An arginine at the very end of the target's chain marks one edge of this binding site, offering a positive charge beside a stretch of largely hydrophobic helices. The target is a flavin reductase from Micromonospora, possibly just one domain of it, and the binder is a 94-residue minibinder.

Target sequence: MSALVERLLSPPVNPGGRHQPARPSWDCQVCAGPWPCPAGRTELHGTFAGDKVGLSMHMGVVLHLAVHEISPDVDGQLFGRFVTWTR

Starting binder: MIEKIKKKIKDLIEYAKKKFRKEKKIINKKKKKSKKLDKILEFLEEYLEWVEELGEEVKKGRDEKKVKKFIDFLILFLEFKEFLYKYLLKIAKQ

Computed backbone of the complex, before any changes:
């Protein structure tokens, strides 16, 4: 894991939230569906309240982590799953 | 000092764009017809566009810590883009 990721991202990946991803599947530990689940997204919006740039950067770093574990065959659906909803 | 850092954001984003255009041309010349390759290229294009949008928002502000953090994020993005490009080259050679 790059020192850059450690500097940019503090554990857990959903800071202050209940809905955390299980690794390496990245399914939600609470909902069992793909993380970030709807509740997880709500928690993240709350934590980053009004800092859309901060939230987007955070989820970009999380995507970088997740892509190495979910599939080497990255596709456009991962971008929508992790990032697009932060706009 | 903050203006120097903002210029670095501009330079890194321009570098990323130029490199991605070259890489996309290389992949397209070598590619077998593959939905997988097209989807990964589309992902990178969307991600680069999103990074550009974030960069514009960061450059509007005067928050030096956020600007420095965004530089680190850009470096991570460039590492990730190179990882995916090398992967694309590998599967495009087939």
């Amino acid at each position: 894991m790059s020192a850059l990721v450690e500097r940019l991202l503090s554990p857990p990946v959903n800071p202050g939230g209940r809905h955390q991803p299980a690794r390496p599947s990245w399914d939600c530990q609470v909902c069992a569906g793909p993380w970030p689940c709807p509740a997880g997204r709500t928690e993240l919006h709350g934590t980053f309240a009004g800092d859309k740039v901060g939230l987007s950067m955070h989820m970009g770093v999380v995507l970088h982590l997740a892509v190495h574990e979910i599939s080497p065959d990255v596709d456009g659906q991962l971008f929508g799953r992790f990032v697009t909803w932060t706009r | 000092m903050i203006e120097k850092i903002k210029k670095k954001i501009k330079d890194l984003i321009e570098y990323a764009k130029k490199k991605f255009r070259k890489e996309k041309k290389i992949i397209n010349k070598k590619k077998k017809k593959s939905k997988k390759l097209d989807k990964i290229l589309e992902f990178l294009e969307e991600y680069l566009e999103w990074v550009e949008e974030l960069g514009e928002e960061v450059k509007k502000g005067r928050d030096e810590k956020k600007v420095k953090k965004f530089i680190d994020f850009l470096i991570l993005f460039l590492e990730f883009k190179e990882f995916l490009y090398k992967y694309l080259l590998k599967i495009a050679k087939q």

All structures and effects described here are computed predictions, and none has been tested in the lab.

The binder meets the target with its second and third helices. Each variant is made from the working design, the best so far, and compared with it. Mutated residues always belong to the binder, and the residues they touch belong to the target.

We begin with Phe43 to Met and Leu84 to Phe. Phe43 lies against the target's Leu63, Val74, Asp75, Gly76 and Phe79, while Leu84 touches Val74. Next to the starting design, this variant is predicted to bind better. Met43 keeps only Gly76 and Phe79, Phe84 reaches Val67, and the binder's Phe80 picks up Leu63. The hydrophobic side chains may fit better in this arrangement, though neither mutation can be credited alone. Both enter the working design.

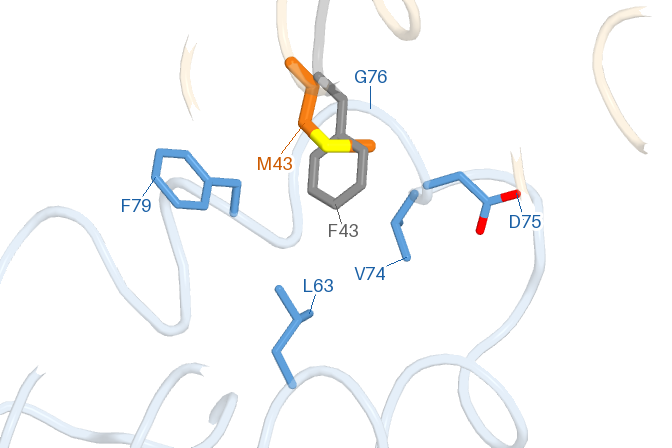
Phe43 to Met near the target's Leu63, Val74, Gly76 and Phe79, with the old side chain gray, the new one orange and target residues blue. Only one of the repeated predictions is pictured each time, with dashes for its possible hydrogen bonds; only those that persist from model to model count as bonds in the text.

Leu54 to Asp changes a second-helix residue that rests on Val53 and Ser56. Engagement with the target is predicted to intensify. Asp54 still touches Val53 and forms a salt bridge with Arg87, the terminal arginine, while the binder's Trp50 gains a backbone hydrogen bond with that same residue. A negative charge probably suits this edge better than a purely greasy side chain. Asp54 is carried forward.

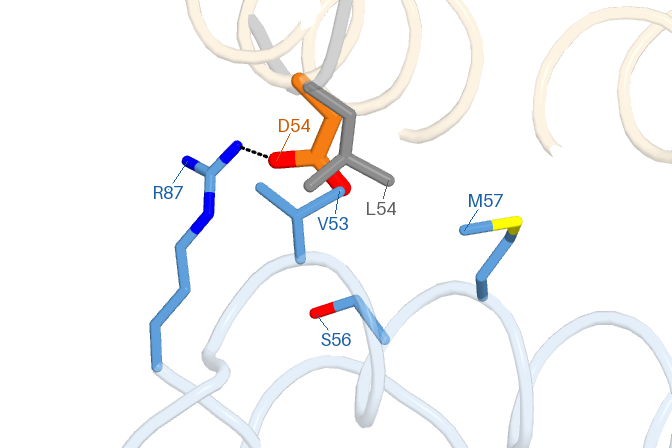
Leu54 to Asp, with the target's Val53, Ser56 and Arg87.

Trp50 to Asn replaces a broad ring that covers Phe79, Val83, Thr84 and Arg87. Should it be adopted, the target is expected to be held far more weakly. Asn50 touches only Arg87, so it seems to give up the hydrophobic contacts without offering anything in exchange.

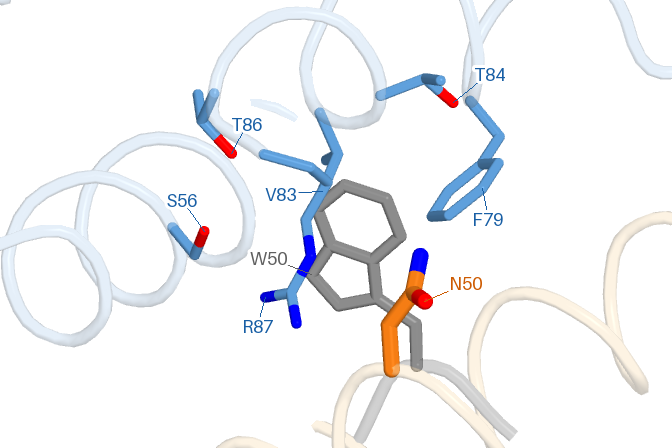
Trp50 to Asn, with the target's Phe79, Val83, Thr84 and Arg87.

On the third helix, Phe73 to Val alters a residue lying over Met57 and Gly60. The predicted effect is that binding gets much weaker. Val73 keeps Met57 but loses Gly60. Glycine has no side chain and leaves a hollow on a helix, which a ring can plausibly fill and a short valine cannot.

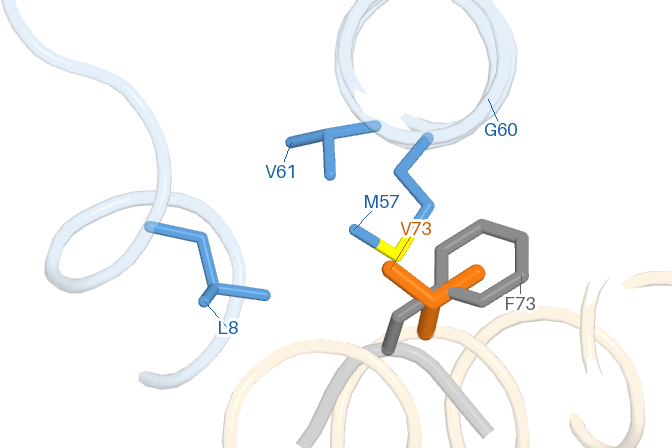
Phe73 to Val, with the target's Met57 and Gly60.

The next variant pairs Trp50 to Asn with Leu76 to Trp, where the leucine nestles among Val5, Val61 and His64. Predicted binding goes down sharply. The binder cannot be placed reliably on the target, so there are no new contacts to read. Asn50 was already costly alone, which leaves the effect of Trp76 unknown.

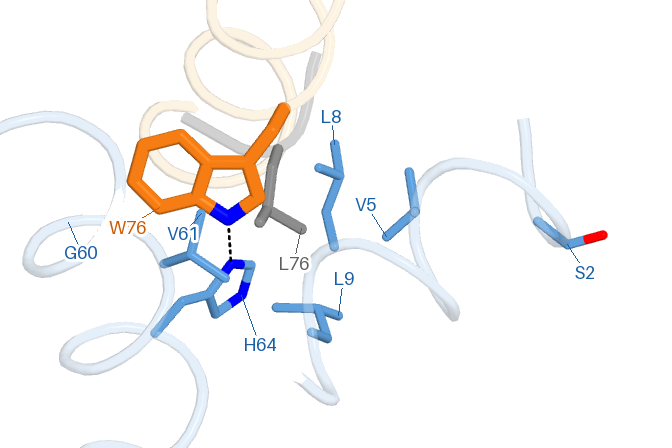
Leu76 to Trp, with the target's Val5, Leu8, Val61 and His64.

Ala92 to Ser falls near the binder's end, where the alanine has no lasting contact with the target. Modelled binding is on par with that of the working design. Serine makes no steady contact either, and the mutation is not kept.

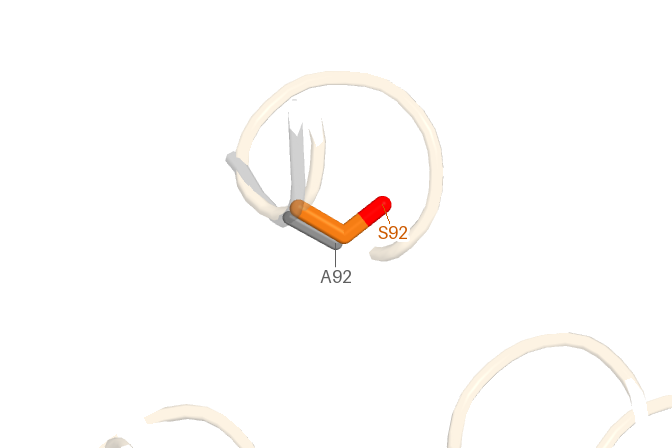
Ala92 to Ser, with no target residue near enough to draw.

Trp50 to Leu and Asp54 to Leu together replace the ring over Phe79 and Val83 and one of Arg87's acidic partners. Next to the working design, this variant is predicted to bind worse. Leu50 reaches only Phe79 and Arg87, and Leu54 returns to Val53 and Ser56 without a salt bridge. Either loss could contribute.

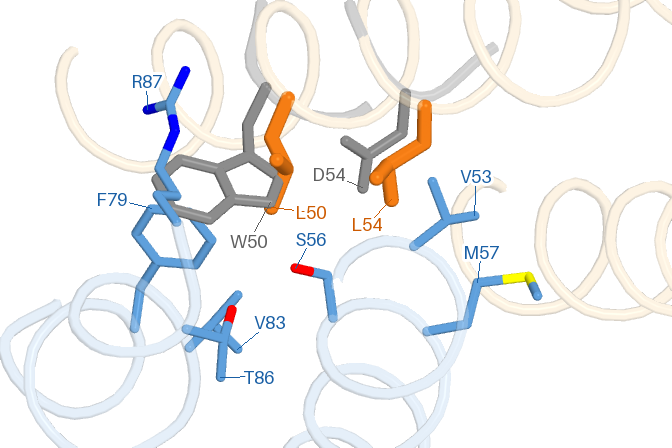
Trp50 to Leu and Asp54 to Leu, with the target's Val53, Ser56, Phe79 and Arg87.

Trp50 to Phe comes with Glu53 to Ala, which removes another salt bridge to Arg87. Engagement is expected to remain steady. Phe50 touches Ser56, Phe79, Val83 and Arg87 and preserves the backbone hydrogen bond, while Ala53 only grazes the arginine. Phenylalanine appears to do most of tryptophan's job, and the binder's Asp54 may supply enough charge. Neither mutation is retained.

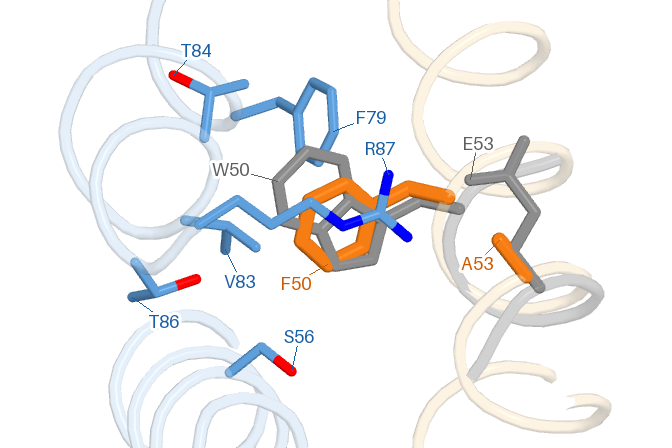
Trp50 to Phe and Glu53 to Ala, with the target's Phe79, Val83 and Arg87.

Lys36 to Glu and Glu53 to Trp affect salt bridges at opposite ends of the site, to Asp73 and Arg87 respectively. With both adopted, the target would be held about as tightly, according to the prediction. Glu36 shifts to Val74, Trp53 leans on Arg87, and the binder's Asp54 gains a hydrogen bond to Ser56. The old bridges look dispensable, or the new contacts compensate. The working design stays as it is.

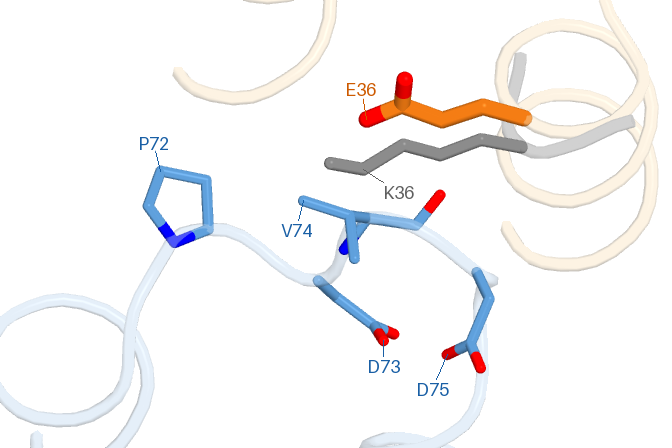
Lys36 to Glu, with the target's Asp73, Val74 and Asp75.

Lys36 to Val and Trp50 to Tyr again change the partner of Asp73 and the ring beside Phe79 and Arg87. The predicted effect is much weaker binding. No dependable arrangement of the complex emerges, so contacts cannot explain the drop. Tyrosine differs from phenylalanine by just a hydroxyl, which might fit poorly here, but Val36 could also be responsible.

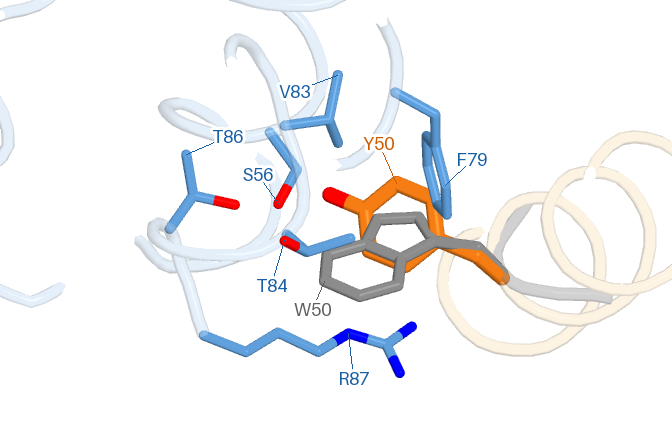
Trp50 to Tyr, laid onto the earlier design's pose, with the target's Phe79, Val83 and Arg87.

Lys39 to Gly removes a salt bridge to Asp75, and Trp50 to Leu accompanies it in the patch around Phe79. Predicted binding goes down. Gly39 just brushes Gly76, and Leu50 again misses Val83 and Thr84. Both Leu50 variants fall behind, which suggests leucine is a poor substitute, although glycine also tends to loosen helices.

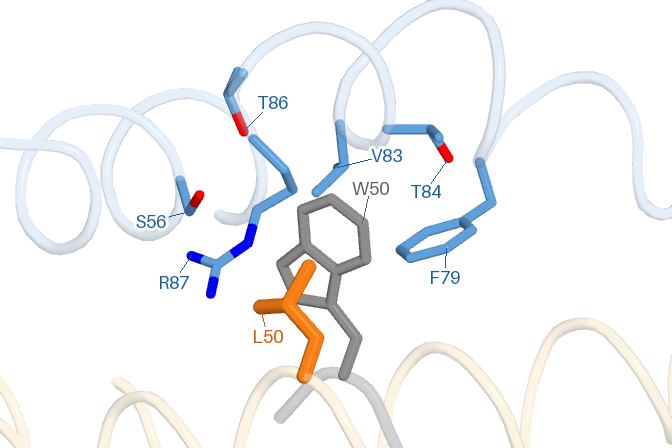
Trp50 to Leu, with the target's Phe79, Val83, Thr84 and Arg87.

Lys69 to Ile changes a third-helix residue that stretches across Leu8 and Met57. Modelled binding is far worse than that of the working design. Ile69 keeps only Met57, and the binder's Phe80 loses Val67. Lysine's long carbon chain apparently provides a reach that the shorter, branched isoleucine lacks.

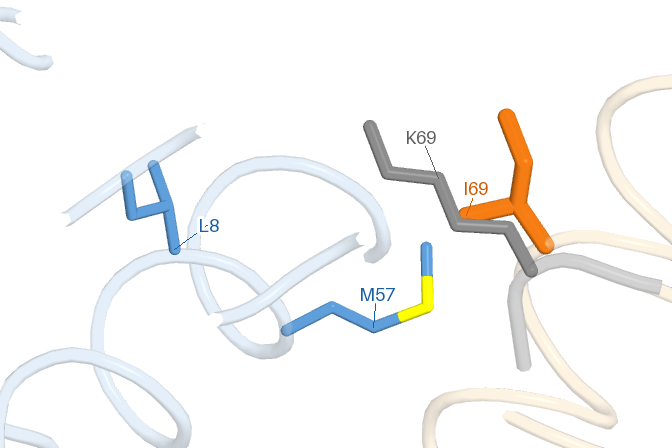
Lys69 to Ile, with the target's Leu8 and Met57.

Glu57 to Arg and Val58 to Leu both sit by the target's Val53, which the glutamate touches and the binder's valine scarcely reaches. This variant is predicted to bind about as well as the working design. Both new side chains contact Val53, but Arg57 brings a positive charge close to Arg87. Extra packing and repulsion may cancel, and the pair is left behind.

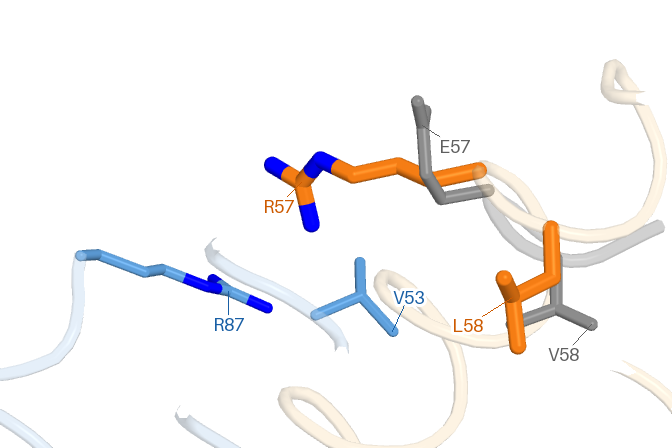
Glu57 to Arg and Val58 to Leu, with the target's Val53 and Arg87.

Next come Lys36 to Arg and Asp72 to Leu. The lysine pairs with Asp73, while the aspartate touches Leu4 and Leu8 and pairs with Arg7. Engagement is predicted to fade. Arg36 only skims Asp73 and Val74, and Leu72 keeps both leucine contacts but cannot form the salt bridge. Since an earlier variant tolerated losing Lys36, the bridge to Arg7 is the stronger suspect.

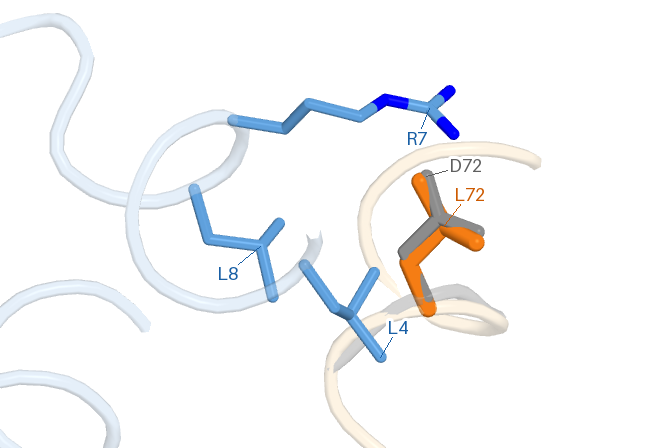
Asp72 to Leu, with the target's Leu4, Arg7 and Leu8.

Ile75 to Lys and Lys81 to Gln both lie on the third helix, where Ile75 touches Leu4 and Lys81 has no regular partner. Should they be adopted, the target is expected to be held more tightly. Lys75 hardly reaches Leu4, and Gln81 makes no lasting contact. Farther away, the binder's Ile40 gains Asp75, and its Trp50 settles against Ser56 with a hydrogen bond. The mutated residues' own contacts do not explain the gain. Both join the working design.

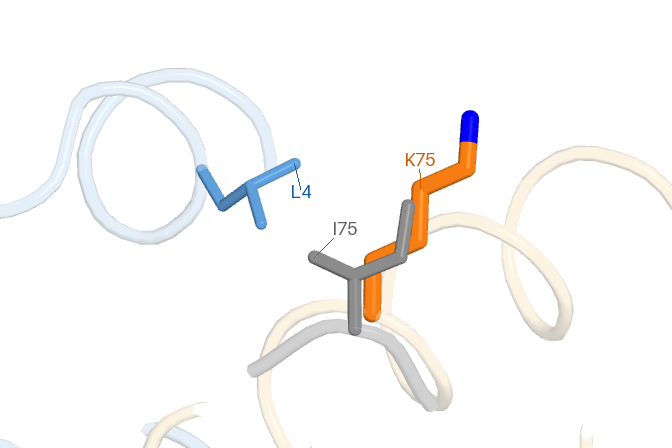
Ile75 to Lys, with the target's Leu4.

Ile40 to Leu changes the residue now touching Asp75, and Trp50 to Asp replaces the ring spanning Ser56, Phe79, Val83, Thr84 and Arg87. The expected effect is that binding gets neither stronger nor weaker. Leu40 makes only glancing contacts. Asp50 abandons the hydrophobic patch but forms a salt bridge with Arg87, while the binder's Phe80 and Phe84 reach Phe79. These gains may explain why this variant holds up where neutral Asn50 did not, though the background also differs. It is not carried forward.

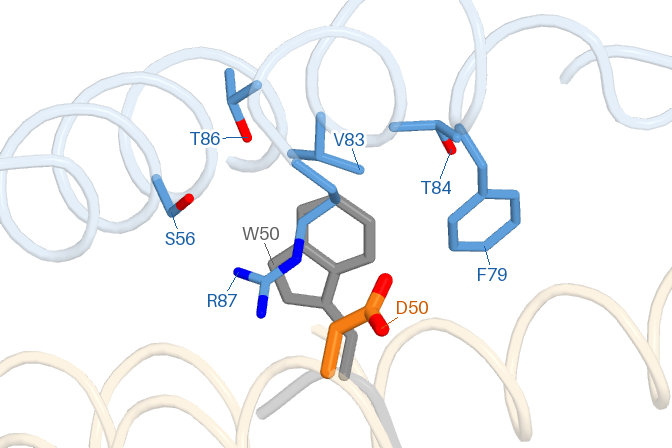
Trp50 to Asp, with the target's Ser56, Phe79, Val83 and Arg87.

Arg21 to Glu, on the first helix and without steady target contact, is paired with Leu76 to Phe, where the leucine fits among Leu4, Val5, Leu8, Val61 and His64. Predicted binding drops steeply. Glu21 still has no partner. Phe76 loses Leu4 and reaches Gly60, which the binder's Phe73 no longer touches. The larger ring probably crowds its neighbor, although an effect of Glu21 cannot be excluded.

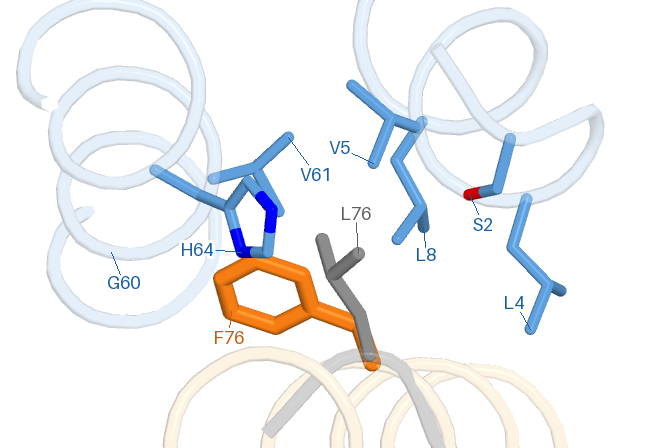
Leu76 to Phe, with the target's Leu4, Val5, Leu8, Gly60, Val61 and His64.

Lys66 to Arg alters a residue that pairs with Asp51 and touches Val53. Modelled binding is on par with that of the working design. Arg66 makes the same contacts, suggesting that either long, positive side chain will serve. The lysine stays.

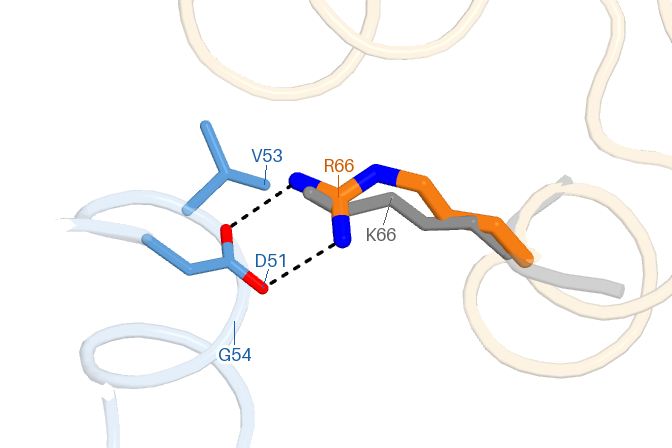
Lys66 to Arg, with the target's Asp51 and Val53.

Glu53 to Asp shortens a partner of Arg87, and Phe70 to Leu shrinks a residue resting on Met57. Next to the working design, this variant is predicted to bind worse. Asp53 keeps the salt bridge but no longer lies along the arginine, Leu70 still touches Met57, and the binder's Trp50 loses its hydrogen bond to Ser56. Position 53 tolerated larger changes in other variants, so the loss of the Phe70 ring may matter more.

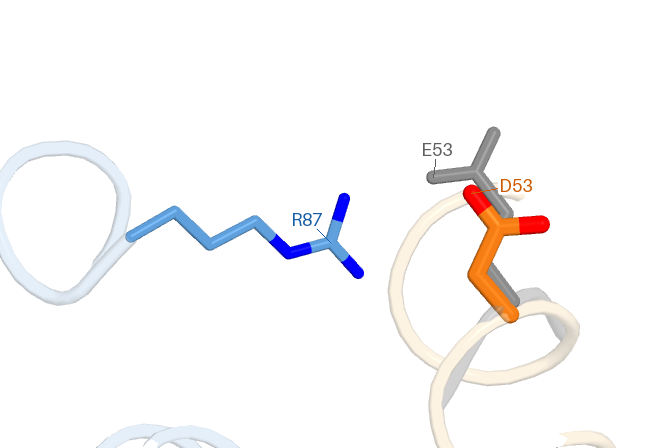
Glu53 to Asp, with the target's Arg87.

The best design overall therefore carries Phe43 to Met, Leu54 to Asp, Ile75 to Lys, Lys81 to Gln and Leu84 to Phe. It is predicted to bind far better than the start, with a confidently modelled interface.

Final binder: MIEKIKKKIKDLIEYAKKKFRKEKKIINKKKKKSKKLDKILEMLEEYLEWVEEDGEEVKKGRDEKKVKKFIDFLKLFLEFQEFFYKYLLKIAKQ

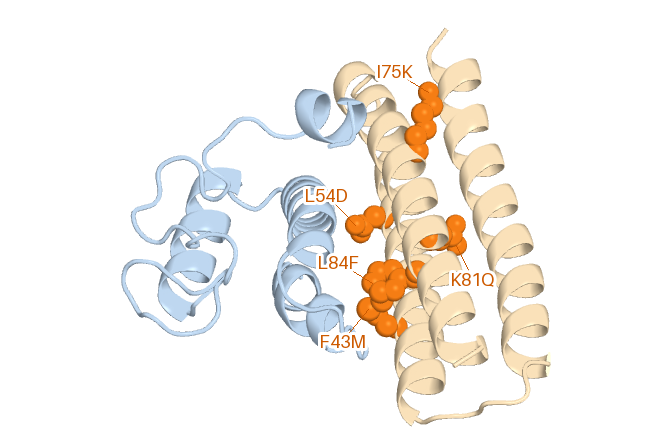
The whole final complex, with the target pale blue, the binder pale orange and the side chains that differ from the start as orange spheres.

For this target, the predictions favor a closely fitted hydrophobic center. On the binder, that means Phe73 over the target's Met57 and Gly60, a long Lys69 reaching Leu8, and probably Leu76 among Val5, Val61 and His64 and Phe70 against Met57. Met43 and Phe84 are favored as a pair. Position 50 is well served by tryptophan, or apparently phenylalanine, across the target's Phe79, Val83 and Arg87, with aspartate a possible alternative that pairs with the arginine.

Around the rim, the predictions favor complementary charge: the binder's Asp54 for the target's Arg87, probably Asp72 for Arg7, and lysine or arginine at 66 for Asp51. Binder positions 36 and 53 look more forgiving, and Lys75 with Gln81 helps for reasons that remain unclear. The predictions argue against valine at 73, isoleucine at 69 and asparagine at 50, and, less certainly, against leucine or tyrosine at 50 and a bulky ring at 76.